Shaping a minibinder for an HPt domain

The binder covers a mostly helical surface, where a patch of leucine and aromatic side chains lies among charged and polar ones. This surface belongs to the target, a protein from Rhodobacterales containing a histidine-containing phosphotransfer (HPt) domain.

Target sequence: MEDDQIDRGALRKLLALLGNDPAELEDLLSDYYQDAPDLAQRIVDSAARGDVEALRIASHSLKSNARDFGALRLSDLCADLEKECRAGSPRDPQQAAQAIRLAEETARQALSEIEISGLSAESGD

Starting binder, with 64 residues and three helices: PSSEERREELIAYLRDLIRTLRGNEEARPIRLPILPLIVRIADGDEEEEEEEEEELDAAIAEYQ

Predicted structure:
Amino acid sequence: MEDDQIDRGALRKLLALLGNDPAELEDLLSDYYQDAPDLAQRIVDSAARGDVEALRIASHSLKSNARDFGALRLSDLCADLEKECRAGSPRDPQQAAQAIRLAEETARQALSEIEISGLSAESGD
Amino acid sequence: PSSEERREELIAYLRDLIRTLRGNEEARPIRLPILPLIVRIADGDEEEEEEEEEELDAAIAEYQ
Repeated sequence: MEDDQIDRGALRKLLALLGNDPAELEDLLSDYYQDAPDLAQRIVDSAARGDVEALRIASHSLKSNARDFGALRLSDLCADLEKECRAGSPRDPQQAAQAIRLAEETARQALSEIEISGLSAESGD
Repeated sequence: PSSEERREELIAYLRDLIRTLRGNEEARPIRLPILPLIVRIADGDEEEEEEEEEELDAAIAEYQ
């Protein structure tokens, strides 16, 4: 089963916070689609060179955006890695980075399939 | 003003900032970090709000 489903409730929350303007949400999603792959690559690169502080920073950034767009599995993976980095000793950062890269690709594809204009018409998931 | 009113005012200000930066390719690195700050303010999570504010400040510093 796919654990990378997008939490539509999170997207409806964003839509409300943005003044119920679907175009604004779509513009922010467009920014995310451009920036998230770069963040995932920073995570991979930082993990490969053992740069724990850079790894923490990139993991935090991707965690925050993924959570708010409803990509909860991706966000959880990033949060776990960020927590380990704050403790100063990530256990297997290269393996975590690869899982994050795959989850980011999956989440980005799932997000791209959501029709934003239809979110306000739904009463639930 | 109540805490809720203050949060709503700050959210509105940040939303307007996102709109002001729309279409500005150079501002994209600071535009997206504003969104998690809005969400943390709305949730009332002061510790995470502070963390997101620091992220935004760092992005602004690099934007200049």

All structures and changes in binding here come from computation, not measurement. Each design makes substitutions in the best binder so far, called the parent.

1. What happens with R to H at position 19, L to T at position 32 and E to N at position 52? Predicted binding stays about the same, so the parent is kept. Binder L32 lies against target D31, Y32, D35, N65 and F69, and threonine trades that packing for a hydrogen bond to D35. Binder N52 loses the hydrogen bonds to target H60 and S64, but binder E48 and E51 pick up H60, perhaps compensating.

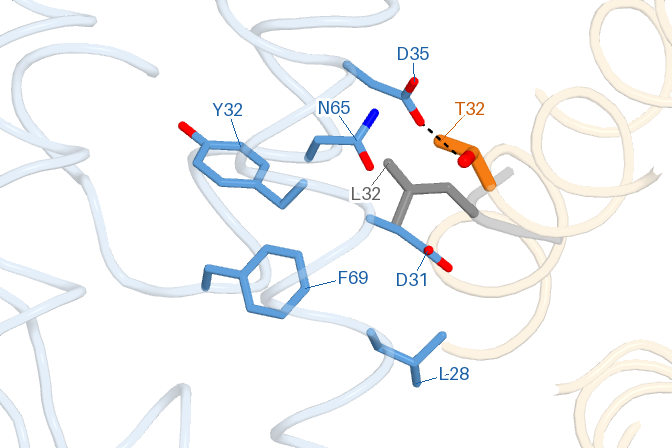
L to T at position 32 near target D31, Y32 and D35, with the old side chain gray, the new one orange and target residues blue. These views use one predicted model apiece and draw its polar contacts as dashes; a bond that most other predictions lack is treated as absent in the text.

2. How does P to S at position 36 fare? It is expected to help, and this design becomes the parent. The proline, in the binder's second helix, rests against target S64, whereas serine hydrogen-bonds to target D68. A small hydroxyl group suits a nearby carboxylate, which may explain the gain. Binder R31 also adds a salt bridge to target D27.

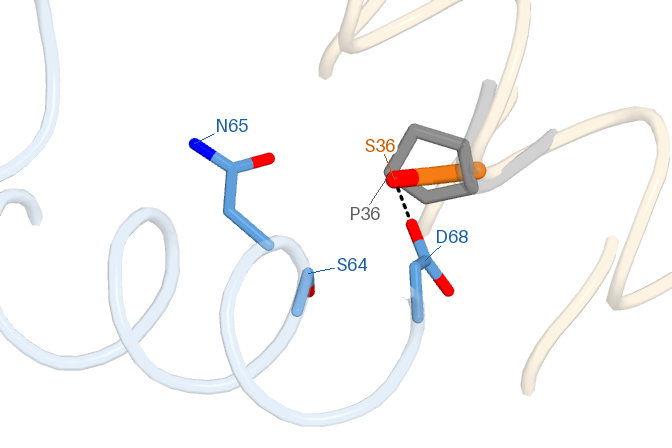
P to S at position 36, with target S64, N65 and D68.

3. What comes of R to L at position 28, L to V at position 35 and R to H at position 40? Together they are expected to hurt. The salt bridges from binder R28 to target D35 and from binder R40 to target D68 disappear. Valine keeps contact with target L14 and L28 but no longer reaches F69. Any of these losses could contribute.

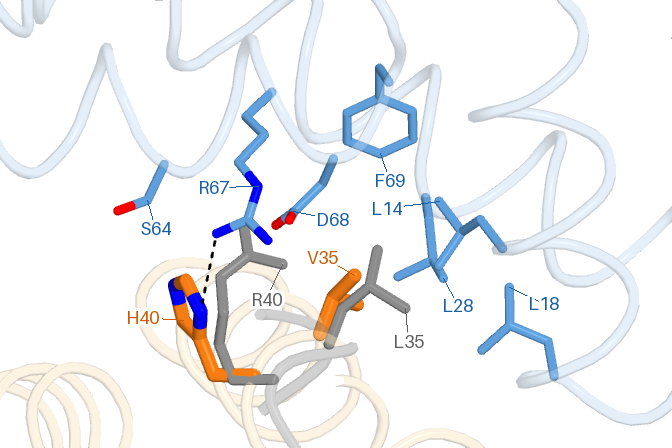
L to V at position 35 and R to H at position 40, with target L14, L28, R67, D68 and F69.

4. Does D to E at position 43 matter? Little change in binding is predicted, and the parent stays. The longer acid keeps the salt bridge to target K13 and adds another to target R67, with no evident benefit.

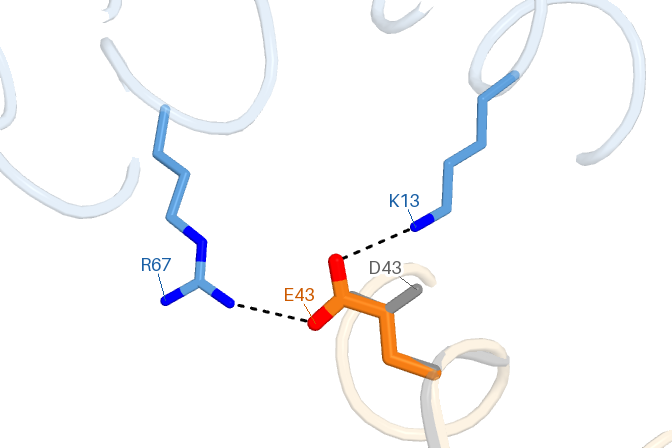
D to E at position 43, with target K13 and R67.

5. What about R to L at position 19, R to Y at position 28 and I to W at position 38? This set is expected to hurt a great deal. Position 19 loses its hydrogen bond to the backbone of target L18, and tyrosine offers target D35 a hydrogen bond in place of a salt bridge. Tryptophan touches target L18 as well as L17, but binder R31 loses target E24 and L28. The added bulk apparently cannot offset these losses.

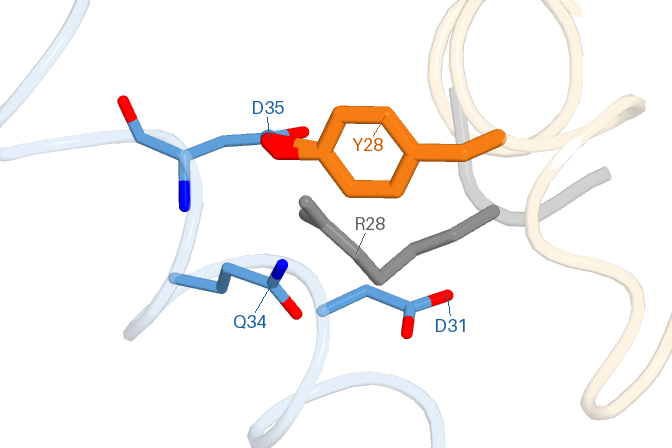
R to Y at position 28, with target D31, Q34 and D35.

6. What does L to Y at position 32 do? The substitution is expected to hurt. Tyrosine gains hydrogen bonds to target D35 and the backbone of target D31 and Y32, but loses leucine's contact with target F69. Nonpolar fit may be worth more here than the added polar bonds.

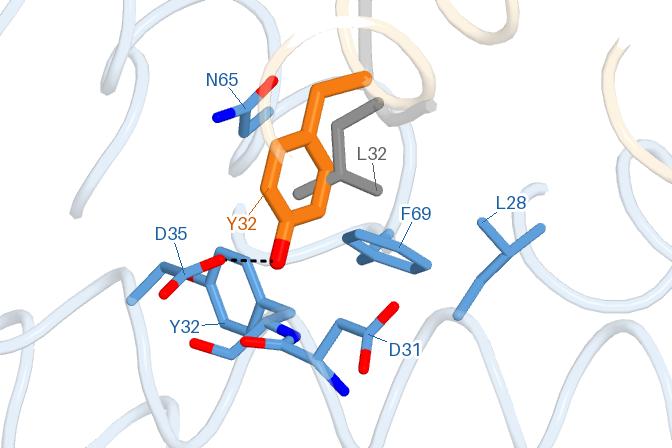
L to Y at position 32, with target D31, Y32, D35 and F69.

7. How do R to E at position 15, I to L at position 38 and E to F at position 48 affect binding? They are expected to hurt it. Binder R15 hydrogen-bonds to the backbone of target L17 and leans on target L18, while glutamate only grazes L17. Phenylalanine gives up the salt bridge to target R67, although binder E52 forms one instead. Position 38 still meets target L17, so the other two substitutions are likelier causes.

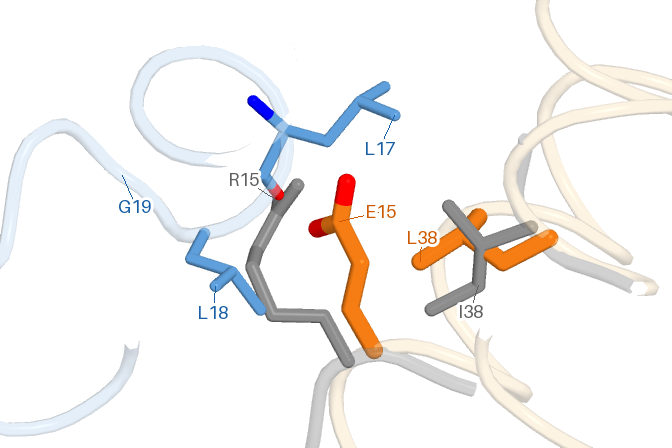
R to E at position 15 and I to L at position 38, with target L17, L18 and G19.

8. What follows from R to E at position 28, A to V at position 42 and E to D at position 55? The combination is expected to hurt. Position 28 loses its salt bridge and brings a negative charge near target D31 and D35, making repulsion a plausible cause. Valine retains contact with target L17, and aspartate keeps the hydrogen bond to target H60 but not S61.

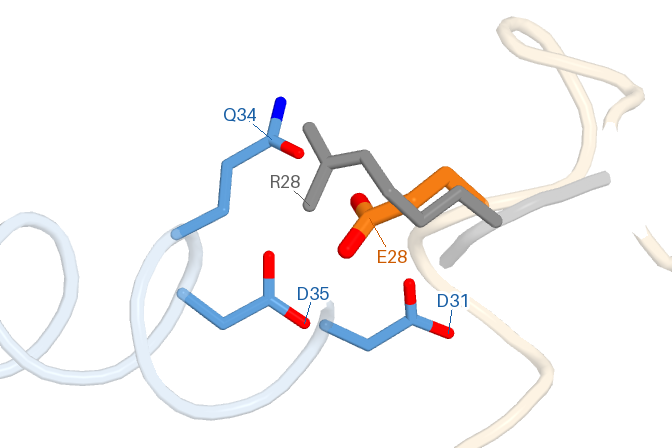
R to E at position 28, with target D31, Q34 and D35.

9. Does I to V at position 30 change anything? Predicted binding is essentially level, and the parent remains. Neither side chain makes lasting contact with the target.

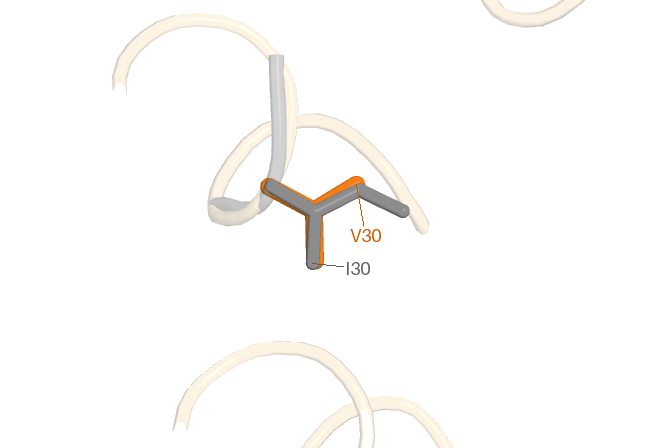
I to V at position 30, with no target residue close enough to draw.

10. How does a design with R to D at position 28, I to V at position 38 and E to D at position 51 compare? These substitutions are expected to hurt. An acid again replaces the arginine paired with target D35, and it sits near the like charge of target D31. The other two positions change their contacts little, which points toward position 28 without isolating it.

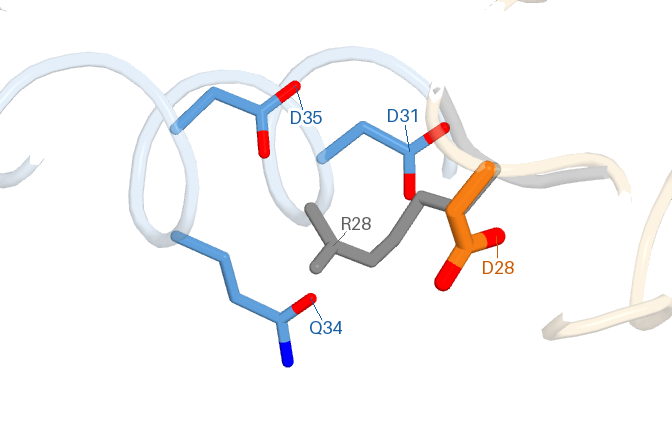
R to D at position 28, with target D31, Q34 and D35.

11. What is the effect of R to Y at position 22, L to I at position 32 and E to R at position 51? They are expected to hurt severely. Tyrosine hydrogen-bonds to target D27 but forfeits the salt bridge to target E24, and binder R31 loses its bridges to both. Isoleucine keeps most of leucine's packing, except with target D35, while position 51 stays marginal. Poorer pairing with the target's acids may account for much of the drop.

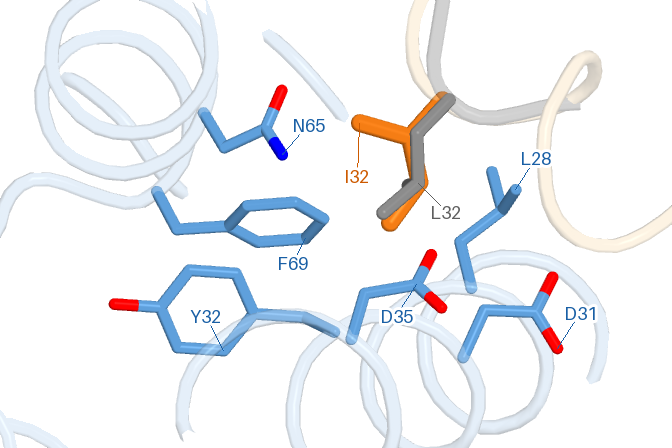
L to I at position 32, with target D31, Y32, N65 and F69.

12. What happens with R to A at position 15, L to Y at position 32 and L to T at position 35? The trio is expected to hurt substantially. Alanine loses arginine's hold on target L17 and L18, and tyrosine again misses target F69. Threonine keeps target L14 but loses L28 and F69, and binder I18 also leaves target L28. Thinner coverage of the nonpolar patch is a likely explanation.

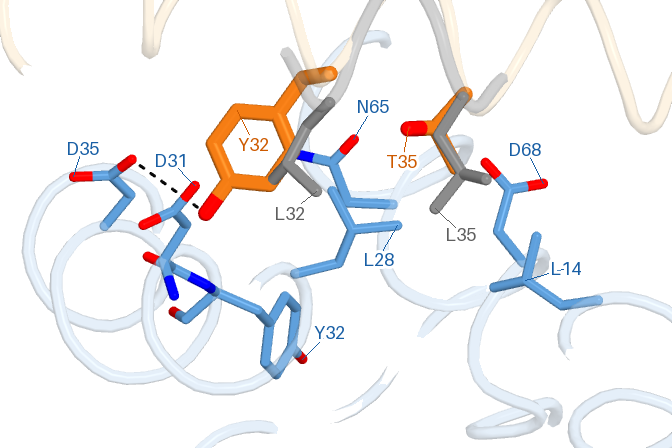
L to Y at position 32 and L to T at position 35, with target L14, L28, Y32 and D35.

13. How do E to M at position 25 and L to F at position 32 fare? The pair is expected to hurt. Phenylalanine touches the same target residues as leucine, and position 25 has little or no contact in either form. The contacts do not explain this result.

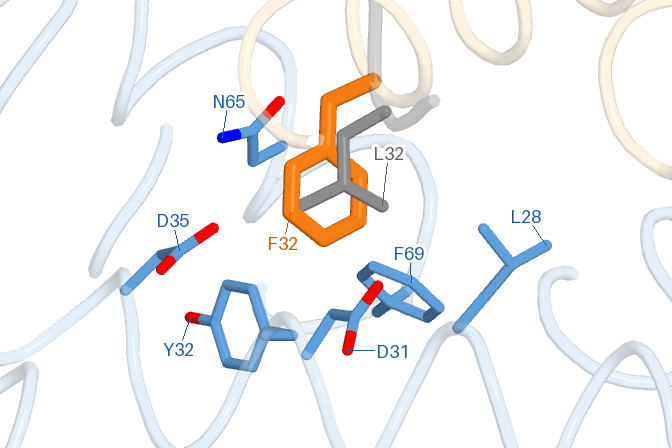
L to F at position 32, with target D31, Y32, N65 and F69.

14. What does V to N at position 39 do? It is expected to make little difference, so it is not carried forward. Valine only brushes the target, while asparagine hydrogen-bonds to target K13 and D68. Those bonds may merely repay the cost of taking polar groups out of water.

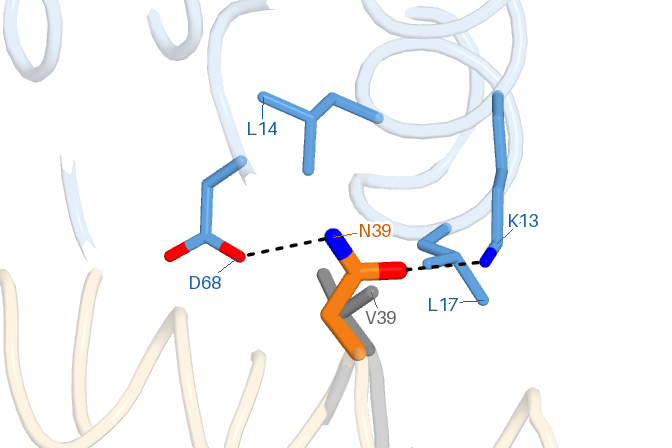
V to N at position 39, with target K13, L14, L17 and D68.

15. What comes of R to Q at position 19, E to A at position 55 and A to R at position 58? Together they are expected to help, and all three pass into the new parent. Binder R58 reaches target I57, where alanine had no stable contact, though it also nears the positive target R56. Position 19 loses its hydrogen bond to the backbone of target L18, and position 55 those to target H60 and S61. The new packing may outweigh these costs, but no substitution is tested alone.

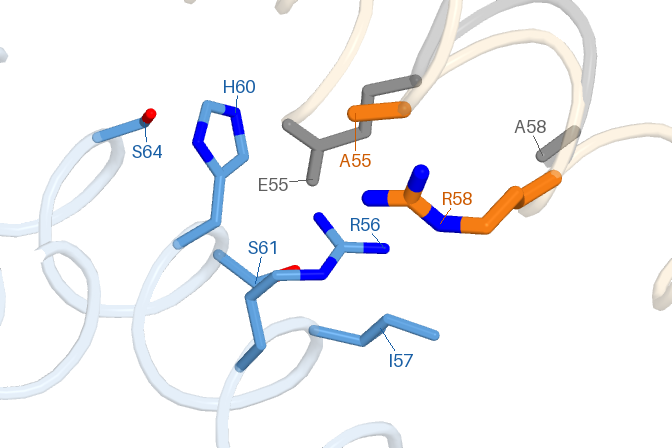
E to A at position 55 and A to R at position 58, with target R56, I57, H60 and S61.

16. What about R to M at position 15, L to H at position 32 and E to N at position 52? This set is expected to hurt. Methionine stays against target L18 but loses the backbone hydrogen bond to target L17, and asparagine keeps target S64 but not H60. Histidine adds hydrogen bonds to target D35 and the backbone of target Y32, yet loses target L28, as do binder I18 and R31. The harm may be spread across these changes.

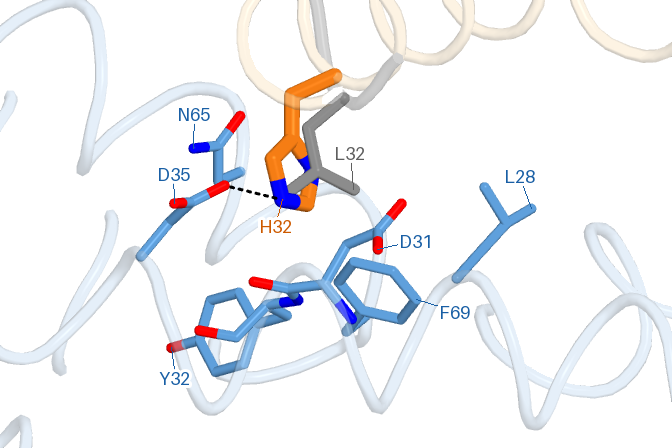
L to H at position 32, with target L28, Y32, D35 and F69.

17. How do P to T at position 33 and I to T at position 41 affect binding? They are expected to help, and the design becomes the parent. Neither position has stable target contact before or after, so any effect is probably indirect. Binder R15 moves its hydrogen bond from the backbone of target L17 to that of L18 and gains a salt bridge to target E24, which binder Q19 now rests against. Binder R31 and L32 lose contact with target L28.

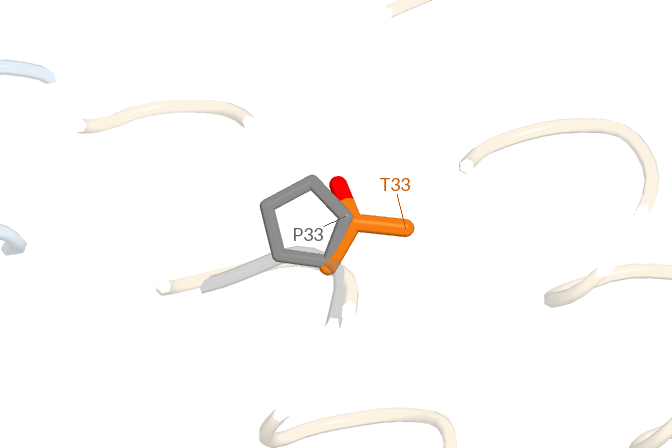
P to T at position 33, with no target residue close enough to draw.

Design 17 is the best overall, with predicted binding far better than the starting binder's. Its new residues are Q19, T33, S36, T41, A55 and R58.

Final sequence: PSSEERREELIAYLRDLIQTLRGNEEARPIRLTILSLIVRTADGDEEEEEEEEEALDRAIAEYQ

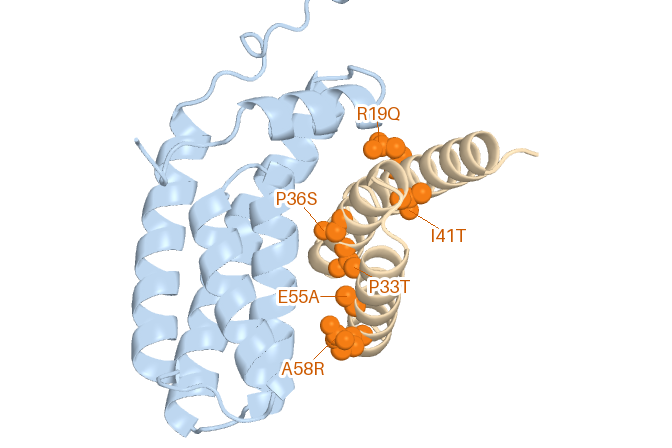
The final complex, with the target pale blue, the binder pale orange and side chains that differ from the start as orange spheres.

The predictions favor an aliphatic center, with binder I18, L32, L35, I38 and A42 covering target L14, L17, L28, Y32 and F69. Around it they favor arginines at binder positions 15, 22, 28 and 31, facing target E24, D27, D31 and D35. Binder S36, the only gain traced to a single substitution, offers target D68 a small hydrogen-bond donor alongside the salt bridge from binder R40. Binder acids D43 and E48 pair with target K13 and R67.

The predictions disfavor rings at position 32: tyrosine is expected to hurt alone, and phenylalanine and histidine in combinations, while threonine is tolerated in one combination. Every design that replaces binder R15, R22, R28, L35 or R40 also fares worse, though always with other substitutions present. The safest reading is to keep those residues, avoid acids at position 28, and not assume that an extra hydrogen bond or salt bridge improves predicted binding.